# Side-chain replacements in a minibinder against a prolyl 4-hydroxylase domain protein

The target is a bacterial prolyl 4-hydroxylase alpha subunit Fe(2+) 2OG dioxygenase domain-containing protein.

Target sequence: MYRIEDNFYDFPIFLGILDLIKNRPFNQVPENYDGKRCSYGETRQYLTEDSDLVELILSRFPYRKDYRRKIEIGNDVNGFWLKPHSDHSAKRDVTVIYFEGQENNGTTFHYKDRDETTKFIPNRAVHFYPDLKDTYDSESWKHSVKKIDMNVRRTVIVNYVDNTWRDIENCYDR

Starting binder sequence: MSRDESQEALKMIMELLKALEKGPSSPASDETRRELKKLYKEIKRIRRNGQMDDDEIRRPAFKIAFLFLKVRRALRRRKR

This is the structural model for those sequences.
Amino acid sequence: MYRIEDNFYDFPIFLGILDLIKNRPFNQVPENYDGKRCSYGETRQYLTEDSDLVELILSRFPYRKDYRRKIEIGNDVNGFWLKPHSDHSAKRDVTVIYFEGQENNGTTFHYKDRDETTKFIPNRAVHFYPDLKDTYDSESWKHSVKKIDMNVRRTVIVNYVDNTWRDIENCYDR
Amino acid sequence: MSRDESQEALKMIMELLKALEKGPSSPASDETRRELKKLYKEIKRIRRNGQMDDDEIRRPAFKIAFLFLKVRRALRRRKR
Repeated sequence: MYRIEDNFYDFPIFLGILDLIKNRPFNQVPENYDGKRCSYGETRQYLTEDSDLVELILSRFPYRKDYRRKIEIGNDVNGFWLKPHSDHSAKRDVTVIYFEGQENNGTTFHYKDRDETTKFIPNRAVHFYPDLKDTYDSESWKHSVKKIDMNVRRTVIVNYVDNTWRDIENCYDR
Repeated sequence: MSRDESQEALKMIMELLKALEKGPSSPASDETRRELKKLYKEIKRIRRNGQMDDDEIRRPAFKIAFLFLKVRRALRRRKR
């Protein structure tokens, strides 16, 4: 099951990250945006540089031998949604941190017998795949994001990916 | 800023000051220490006045994040 950790960053660090994300340029969203995640700079960006933003984000995500840290920031806009899916098996430890959004903008987990949607609380972390051991099961980690309406949804996702991840150019490899 | 959030900020300032005390003295670390002490006093003043206005308290809290980076970088350079 997913695990929730509230007040994830010390408050000054949380504010520092939020301010840097809000001032980061994103490409213009297409006029006919139909709710799918836009690629490459419209609503999501991978962070690969040495920067204040990356250093603040990674203050809670130490280097781990044999893994790369894949950092994704999200600035999801009106009409965004994400259909139910499971992540690539190379993602051994995933954390989503909520920065700005409405309470109903959380993450929906799809279990056999029920759906559970996390409440979107600023500075809340949701840990997927909470153990790198044998408990990984992609069917148990099916998740989605319900369509957002009339707001922005700002998140950070930090992934620890193993050596089967092929797109290393989008990882923070240091 | 709530009283809990301002308490976190004060605690973080004290932790950063303690970390600088363990490291060697330098003009850069002395300046960072002075900035942290200034922010500590500013946040205590805001708390004492009972202000809950996000705009007034957000600026000093924001600055702590960048001083956190200055401290981490200073300590990292001494280990090399």

Nothing here is measured in a laboratory: all structures and outcomes are computed predictions.

## p.Arg58Phe/p.Ala61Gly

In binder helix 3, Arg58 rests against target Leu15 and Ala61 against target Phe11. This candidate is predicted to bind far less strongly than the starting design. Phe58 still meets Leu15, but Gly61 leaves Phe11. The lost methyl group or the lost arginine could be responsible.

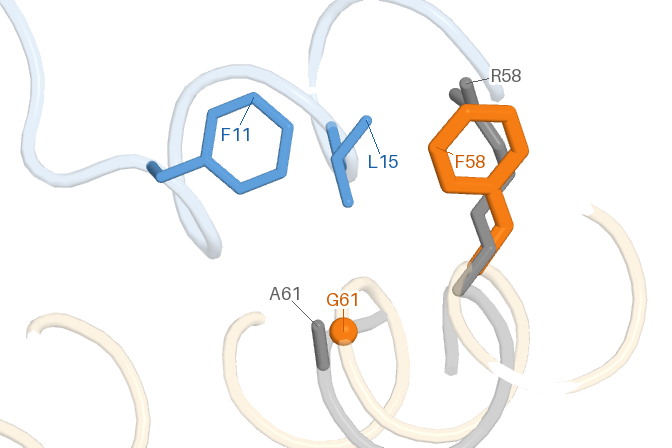
p.Arg58Phe/p.Ala61Gly beside target Phe11 and Leu15, with old side chains gray, new ones orange and target residues blue. These views use one predicted model apiece and draw its polar contacts as dashes; the text goes by what most predictions agree on, which may be fewer bonds.

## p.Ile64Val/p.Arg72Leu

Also in helix 3, Ile64 contacts target Pro12, and Arg72 forms a salt bridge with target Glu55. Predicted affinity is lower than for the starting design. Val64 retains Pro12, whereas Leu72 only grazes Glu55. The missing charge pair may contribute, but neither replacement is isolated.

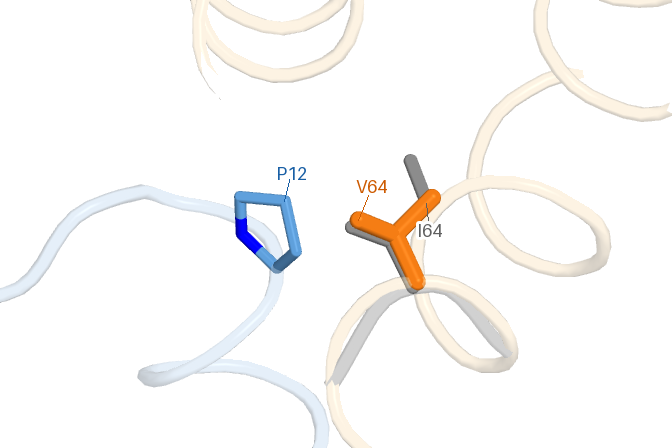
p.Ile64Val beside target Pro12.

## p.Glu5Gly/p.Arg73Thr

Glu5, in binder helix 1, lies against target Phe11, while Arg73 in helix 3 pairs with target Asp52 and Glu55. With both replaced, modelled binding is reduced. Gly5 scarcely reaches Phe11, and Thr73 makes no stable contact, probably being too short and lacking a charge for the acidic pair.

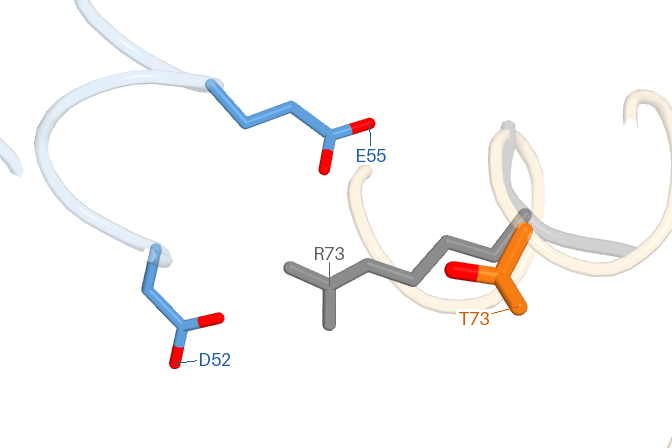
p.Arg73Thr near target Asp52 and Glu55.

## p.Phe62His/p.Ile64Leu

Binder Phe62 covers target Gly16 and Asp19, and Ile64 meets target Pro12. The candidate is expected to bind much more weakly than the starting design. No reliable binding arrangement emerges, so contacts cannot explain the result.

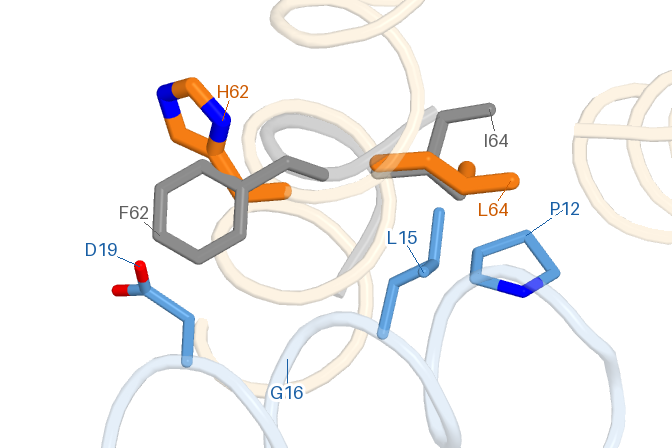
p.Phe62His/p.Ile64Leu overlaid on the earlier design's pose, with target Pro12, Leu15, Gly16 and Asp19.

## p.Glu8Asn/p.Arg72Met

Glu8, in helix 1, touches target Phe11 and hydrogen-bonds to its backbone, but sits near the like-charged target Asp10. Arg72 pairs with target Glu55. Predicted affinity is higher, and both replacements are carried forward.

Asn8 keeps the backbone bond and now contacts and hydrogen-bonds to Asp10, while binder Ala9 settles against target Pro12. Met72 hardly reaches Glu55. Exchanging repulsion for a hydrogen bond plausibly outweighs the lost salt bridge.

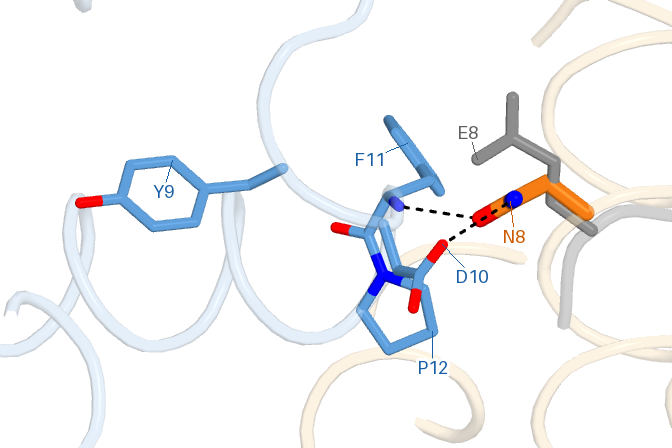
p.Glu8Asn beside target Tyr9, Asp10, Phe11 and Pro12.

## p.Phe68Tyr/p.Arg76Val

In helix 3, Phe68 lies against target Ile13, Leu56 and Ser59, and Arg76 pairs with target Glu55. With these replacements, computed binding is about equal to that of the best design so far, and neither is kept. Tyr68 preserves the ring's contacts, while Val76 has no lasting partner. The Arg76 bridge thus appears dispensable.

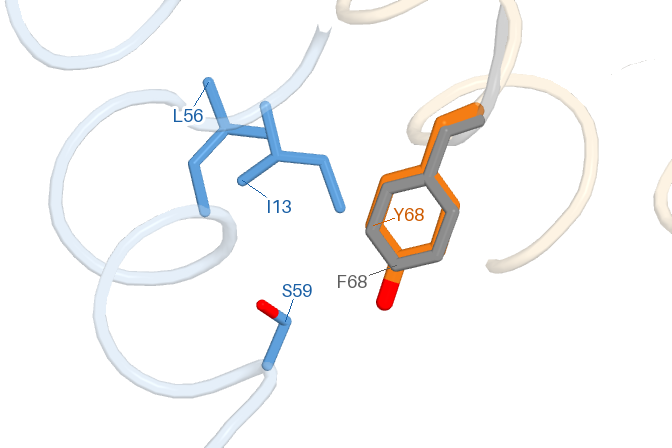
p.Phe68Tyr against target Ile13, Leu56 and Ser59.

## p.Ala9Trp/p.Arg58Val

Binder Ala9 touches target Pro12, and Arg58 touches target Leu15. This candidate is predicted to bind far less strongly than the best design so far. Trp9 still meets Pro12, but binder Asn8 loses target Asp10 and binder Met1 loses target Phe11, suggesting that the large ring displaces helix 1. Val58 also gives up Leu15, which binder Ala61 now contacts.

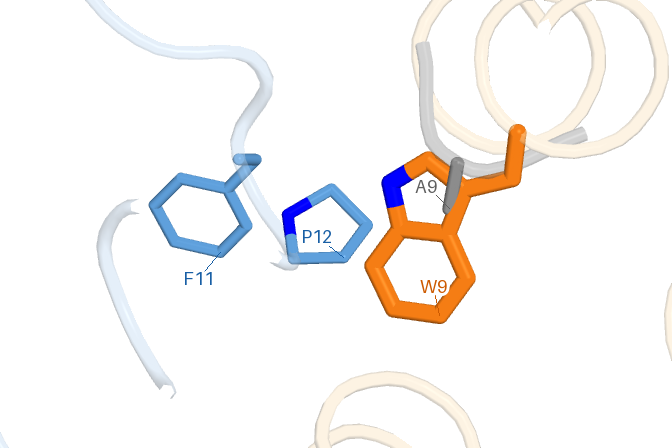
p.Ala9Trp beside target Phe11 and Pro12.

## p.Glu5Gln/p.Phe62Tyr

Binder Glu5 contacts target Phe11, and Phe62 contacts target Gly16 and Asp19. Predicted affinity is similar, and the best design so far stands. Gln5 stays on Phe11. Tyr62 shifts from Gly16 to target Leu15 and hydrogen-bonds to Asp19, while binder Phe66 loses target Asp52. These gains and losses may cancel.

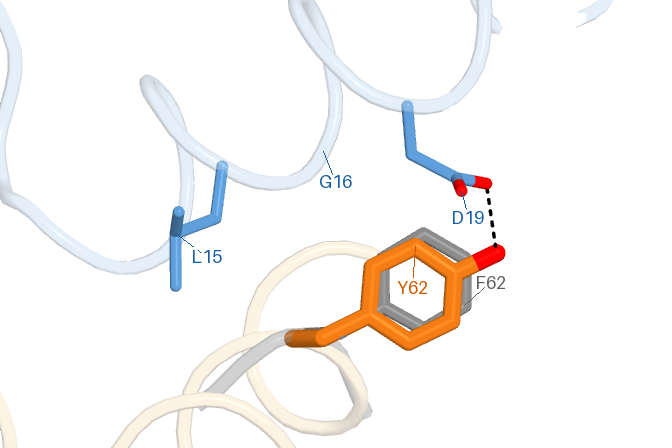
p.Phe62Tyr beside target Leu15, Gly16 and Asp19.

## p.Met12Asn/p.Phe62Arg

Met12, in helix 1, spans target Asp10, Pro12 and Ile13, while Phe62 covers target Gly16 and Asp19. With both replaced, modelled binding is reduced. Asn12 hydrogen-bonds to Asp10 and keeps Pro12, but leaves Ile13, which binder Ala65 picks up. Arg62 lies along target Leu15 and Asp19 without forming a salt bridge. The polar side chains may substitute poorly for hydrophobic packing.

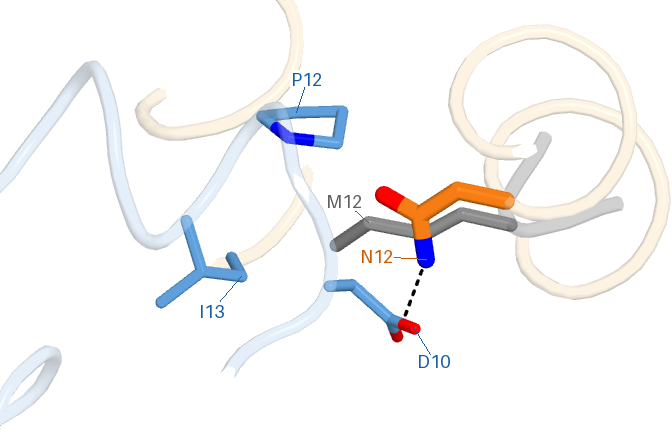
p.Met12Asn beside target Asp10, Pro12 and Ile13.

## p.Asn8Glu/p.Arg58Met

Binder Asn8 hydrogen-bonds to target Asp10 and the Phe11 backbone, and Arg58 rests on target Leu15. The candidate is expected to bind much more weakly than the best design so far. Glu8 again puts a negative charge beside Asp10, and binder Ala9, Met12 and Ala61 each lose a contact. Repulsion probably contributes. Met58 retains Leu15, yet this is another large setback involving Arg58, whose contacts do not explain the pattern.

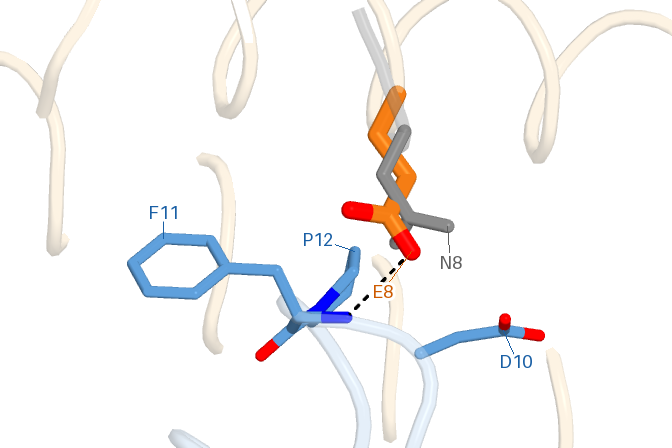
p.Asn8Glu beside target Asp10, Phe11 and Pro12.

## p.Glu5Gln/p.Ala61Gly

Binder Glu5 and Ala61 both touch target Phe11. Predicted affinity is similar, and neither replacement is adopted. Gln5 keeps its contact, whereas Gly61 only brushes target Pro12 and Leu15. Binder Arg58 also loses Leu15, and Phe62 loses target Gly16. Tolerance of glycine here suggests that p.Arg58Phe caused more of the first candidate's decline, although the backgrounds differ.

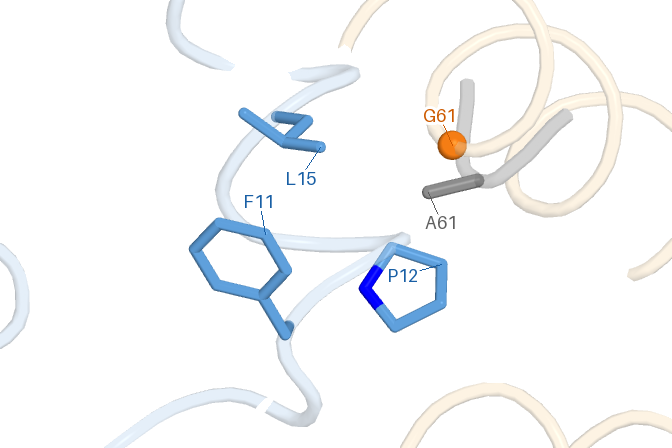
p.Ala61Gly near target Phe11, Pro12 and Leu15.

## p.Asn8Lys/p.Leu69Val

Binder Asn8 bonds to target Asp10 and Phe11, and Leu69 in helix 3 contacts target Asp52, Glu55 and Leu56. With these replacements, computed binding falls sharply. Lys8 forms no salt bridge with Asp10 and merely skims target Asn7. Val69 keeps its partners, but binder Arg73 loses its bridge to Glu55. The lost hydrogen bonds are a likely cause, though the shorter valine may contribute.

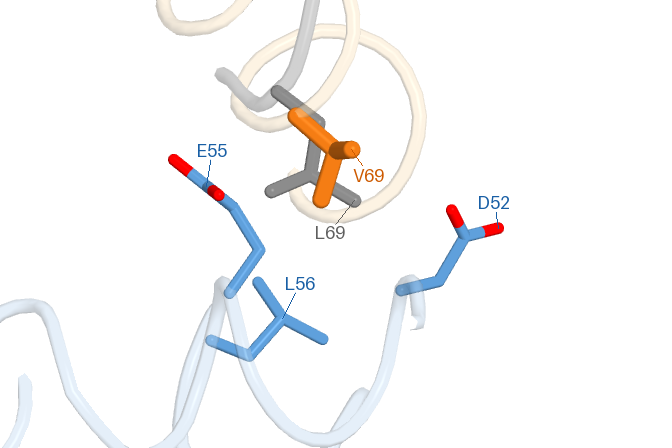
p.Leu69Val against target Asp52, Glu55 and Leu56.

## p.Ala65Ile/p.Phe66Leu

In helix 3, Ala65 lightly touches target Pro12, Ile13, Gly16 and Leu56, while Phe66 lies on target Leu20 and Asp52. This candidate is predicted to bind less strongly than the best design so far. Ile65 packs against Pro12, Ile13 and Leu56, but Leu66 has no stable partner, and binder Arg58 and Ala61 lose their contacts. Added bulk at position 65 may lift the helix away.

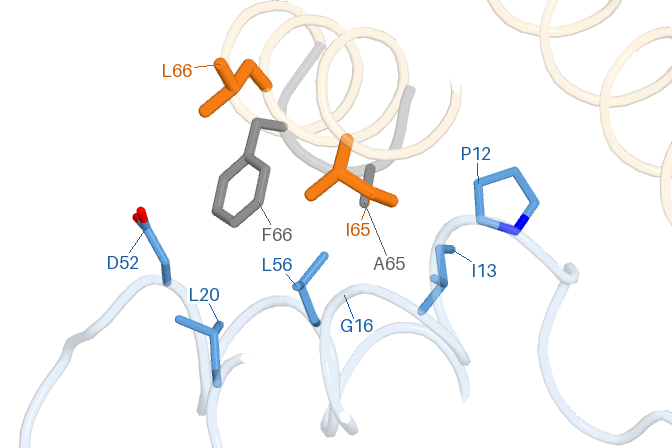
p.Ala65Ile/p.Phe66Leu with target Pro12, Ile13, Gly16, Leu20, Asp52 and Leu56.

## p.Glu5Phe/p.Ala65Tyr

Binder Glu5 meets target Phe11, and Ala65 sits close to target Pro12, Ile13, Gly16 and Leu56. Predicted affinity is far lower, and the binder cannot be placed reliably. Tyrosine may be too large for the space around position 65, although an effect of Phe5 cannot be excluded.

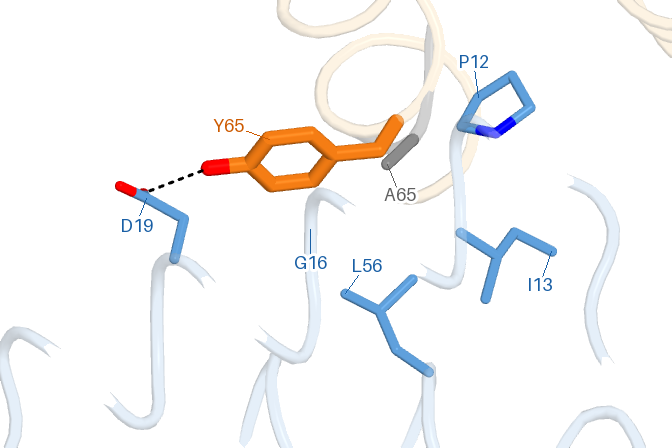
p.Ala65Tyr near target Pro12, Ile13, Gly16, Asp19 and Leu56.

## p.Glu5Gln/p.Ile64Val

Binder Glu5 contacts target Phe11, and Ile64 contacts target Pro12. With both replaced, modelled binding is maintained, and the best design so far is unchanged. Both contacts survive, as is reasonable for such conservative replacements. This points toward p.Arg72Leu in the second candidate's decline, though methionine's acceptance there shows that the bridge is not essential.

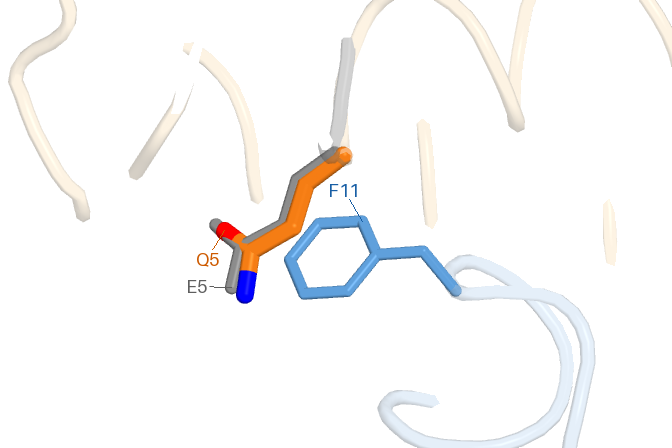
p.Glu5Gln beside target Phe11.

## p.Met12Lys/p.Arg73Asn

Binder Met12 spans target Asp10, Pro12 and Ile13, and Arg73 pairs with target Asp52 and Glu55. The candidate is expected to bind more weakly than the best design so far. Lys12 keeps methionine's partners and adds a salt bridge to Asp10, but Asn73 makes no lasting contact. As with threonine, losing the arginine's hold on the acidic pair is a plausible cause.

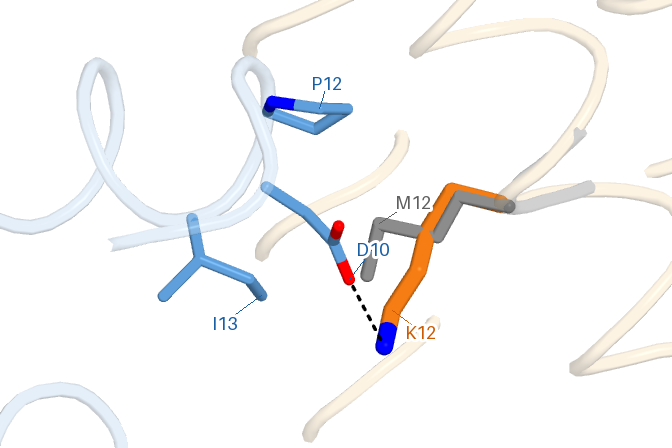
p.Met12Lys beside target Asp10, Pro12 and Ile13.

## p.Met1Ser/p.Phe66Met

Met1, in the binder's N-terminal loop, touches target Phe11, and Phe66 lies on target Leu20 and Asp52. Predicted affinity is higher, and both replacements are carried forward. Ser1 has no stable contact, and Met66 only grazes Leu20, Asp52 and target Leu56, but binder Ile57 now reaches Phe11. Helix 3 may seat better, although the contacts explain the gain only partly.

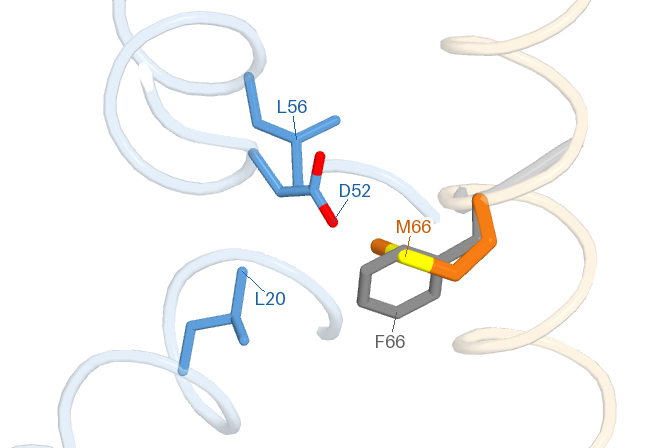
p.Phe66Met near target Leu20, Asp52 and Leu56.

## p.Ile57Val/p.Ile64Gln

In helix 3, Ile57 contacts target Phe11 and Ile64 contacts target Pro12. With these replacements, computed binding is greatly reduced, and no dependable arrangement is found. Polar glutamine may suit the proline ring poorly, and valine may fall short of Phe11.

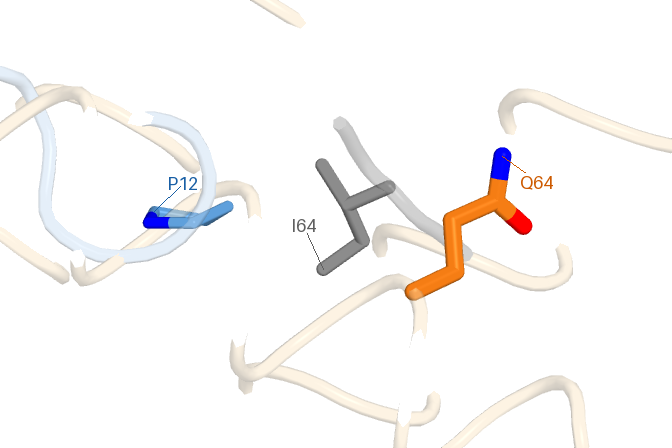
p.Ile64Gln overlaid on the earlier design's pose, beside target Pro12.

## Final design and the target's preferences

The best design overall carries p.Met1Ser/p.Glu8Asn/p.Phe66Met/p.Arg72Met. It is predicted to bind far more strongly than the starting design, with a confidently modelled interface.

Final binder sequence: SSRDESQNALKMIMELLKALEKGPSSPASDETRRELKKLYKEIKRIRRNGQMDDDEIRRPAFKIAMLFLKVMRALRRRKR

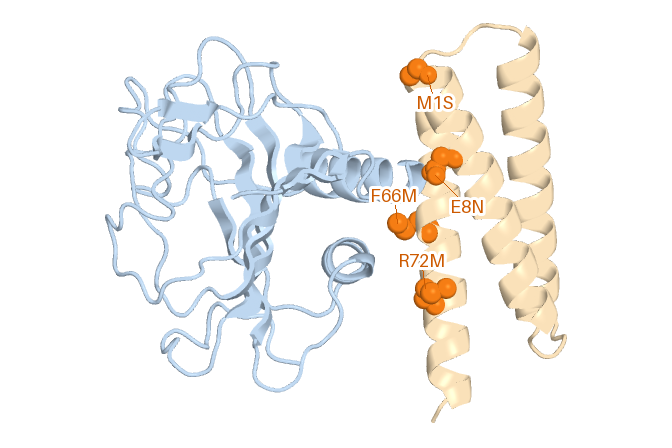
The final complex, with the target pale blue, the binder pale orange and side chains that differ from the start as orange spheres.

The predictions favor hydrophobic cover of target Phe11, Pro12, Ile13 and Leu56, supplied by binder Met12, Ile57, Ala61, Ile64, Phe68 and Leu69. They favor small residues at binder positions 9 and 65, phenylalanine or tyrosine at 62 and 68, and isoleucine or valine at 64. Methionine at 66 appears to suffice with only light contact.

Among polar contacts, they favor a neutral hydrogen-bonding asparagine at binder position 8, beside target Asp10, and arginine at 73, facing target Asp52 and Glu55. The bridges from positions 72 and 76 seem less important. Arg58 appears worth keeping, despite ending up near the like-charged target Lys22.

The predictions disfavor glutamate or lysine at binder position 8, bulk at 9 or 65, hydrophobic replacements at 58 and short neutral residues at 73. Because every candidate carries two replacements, these single-position preferences remain inferences.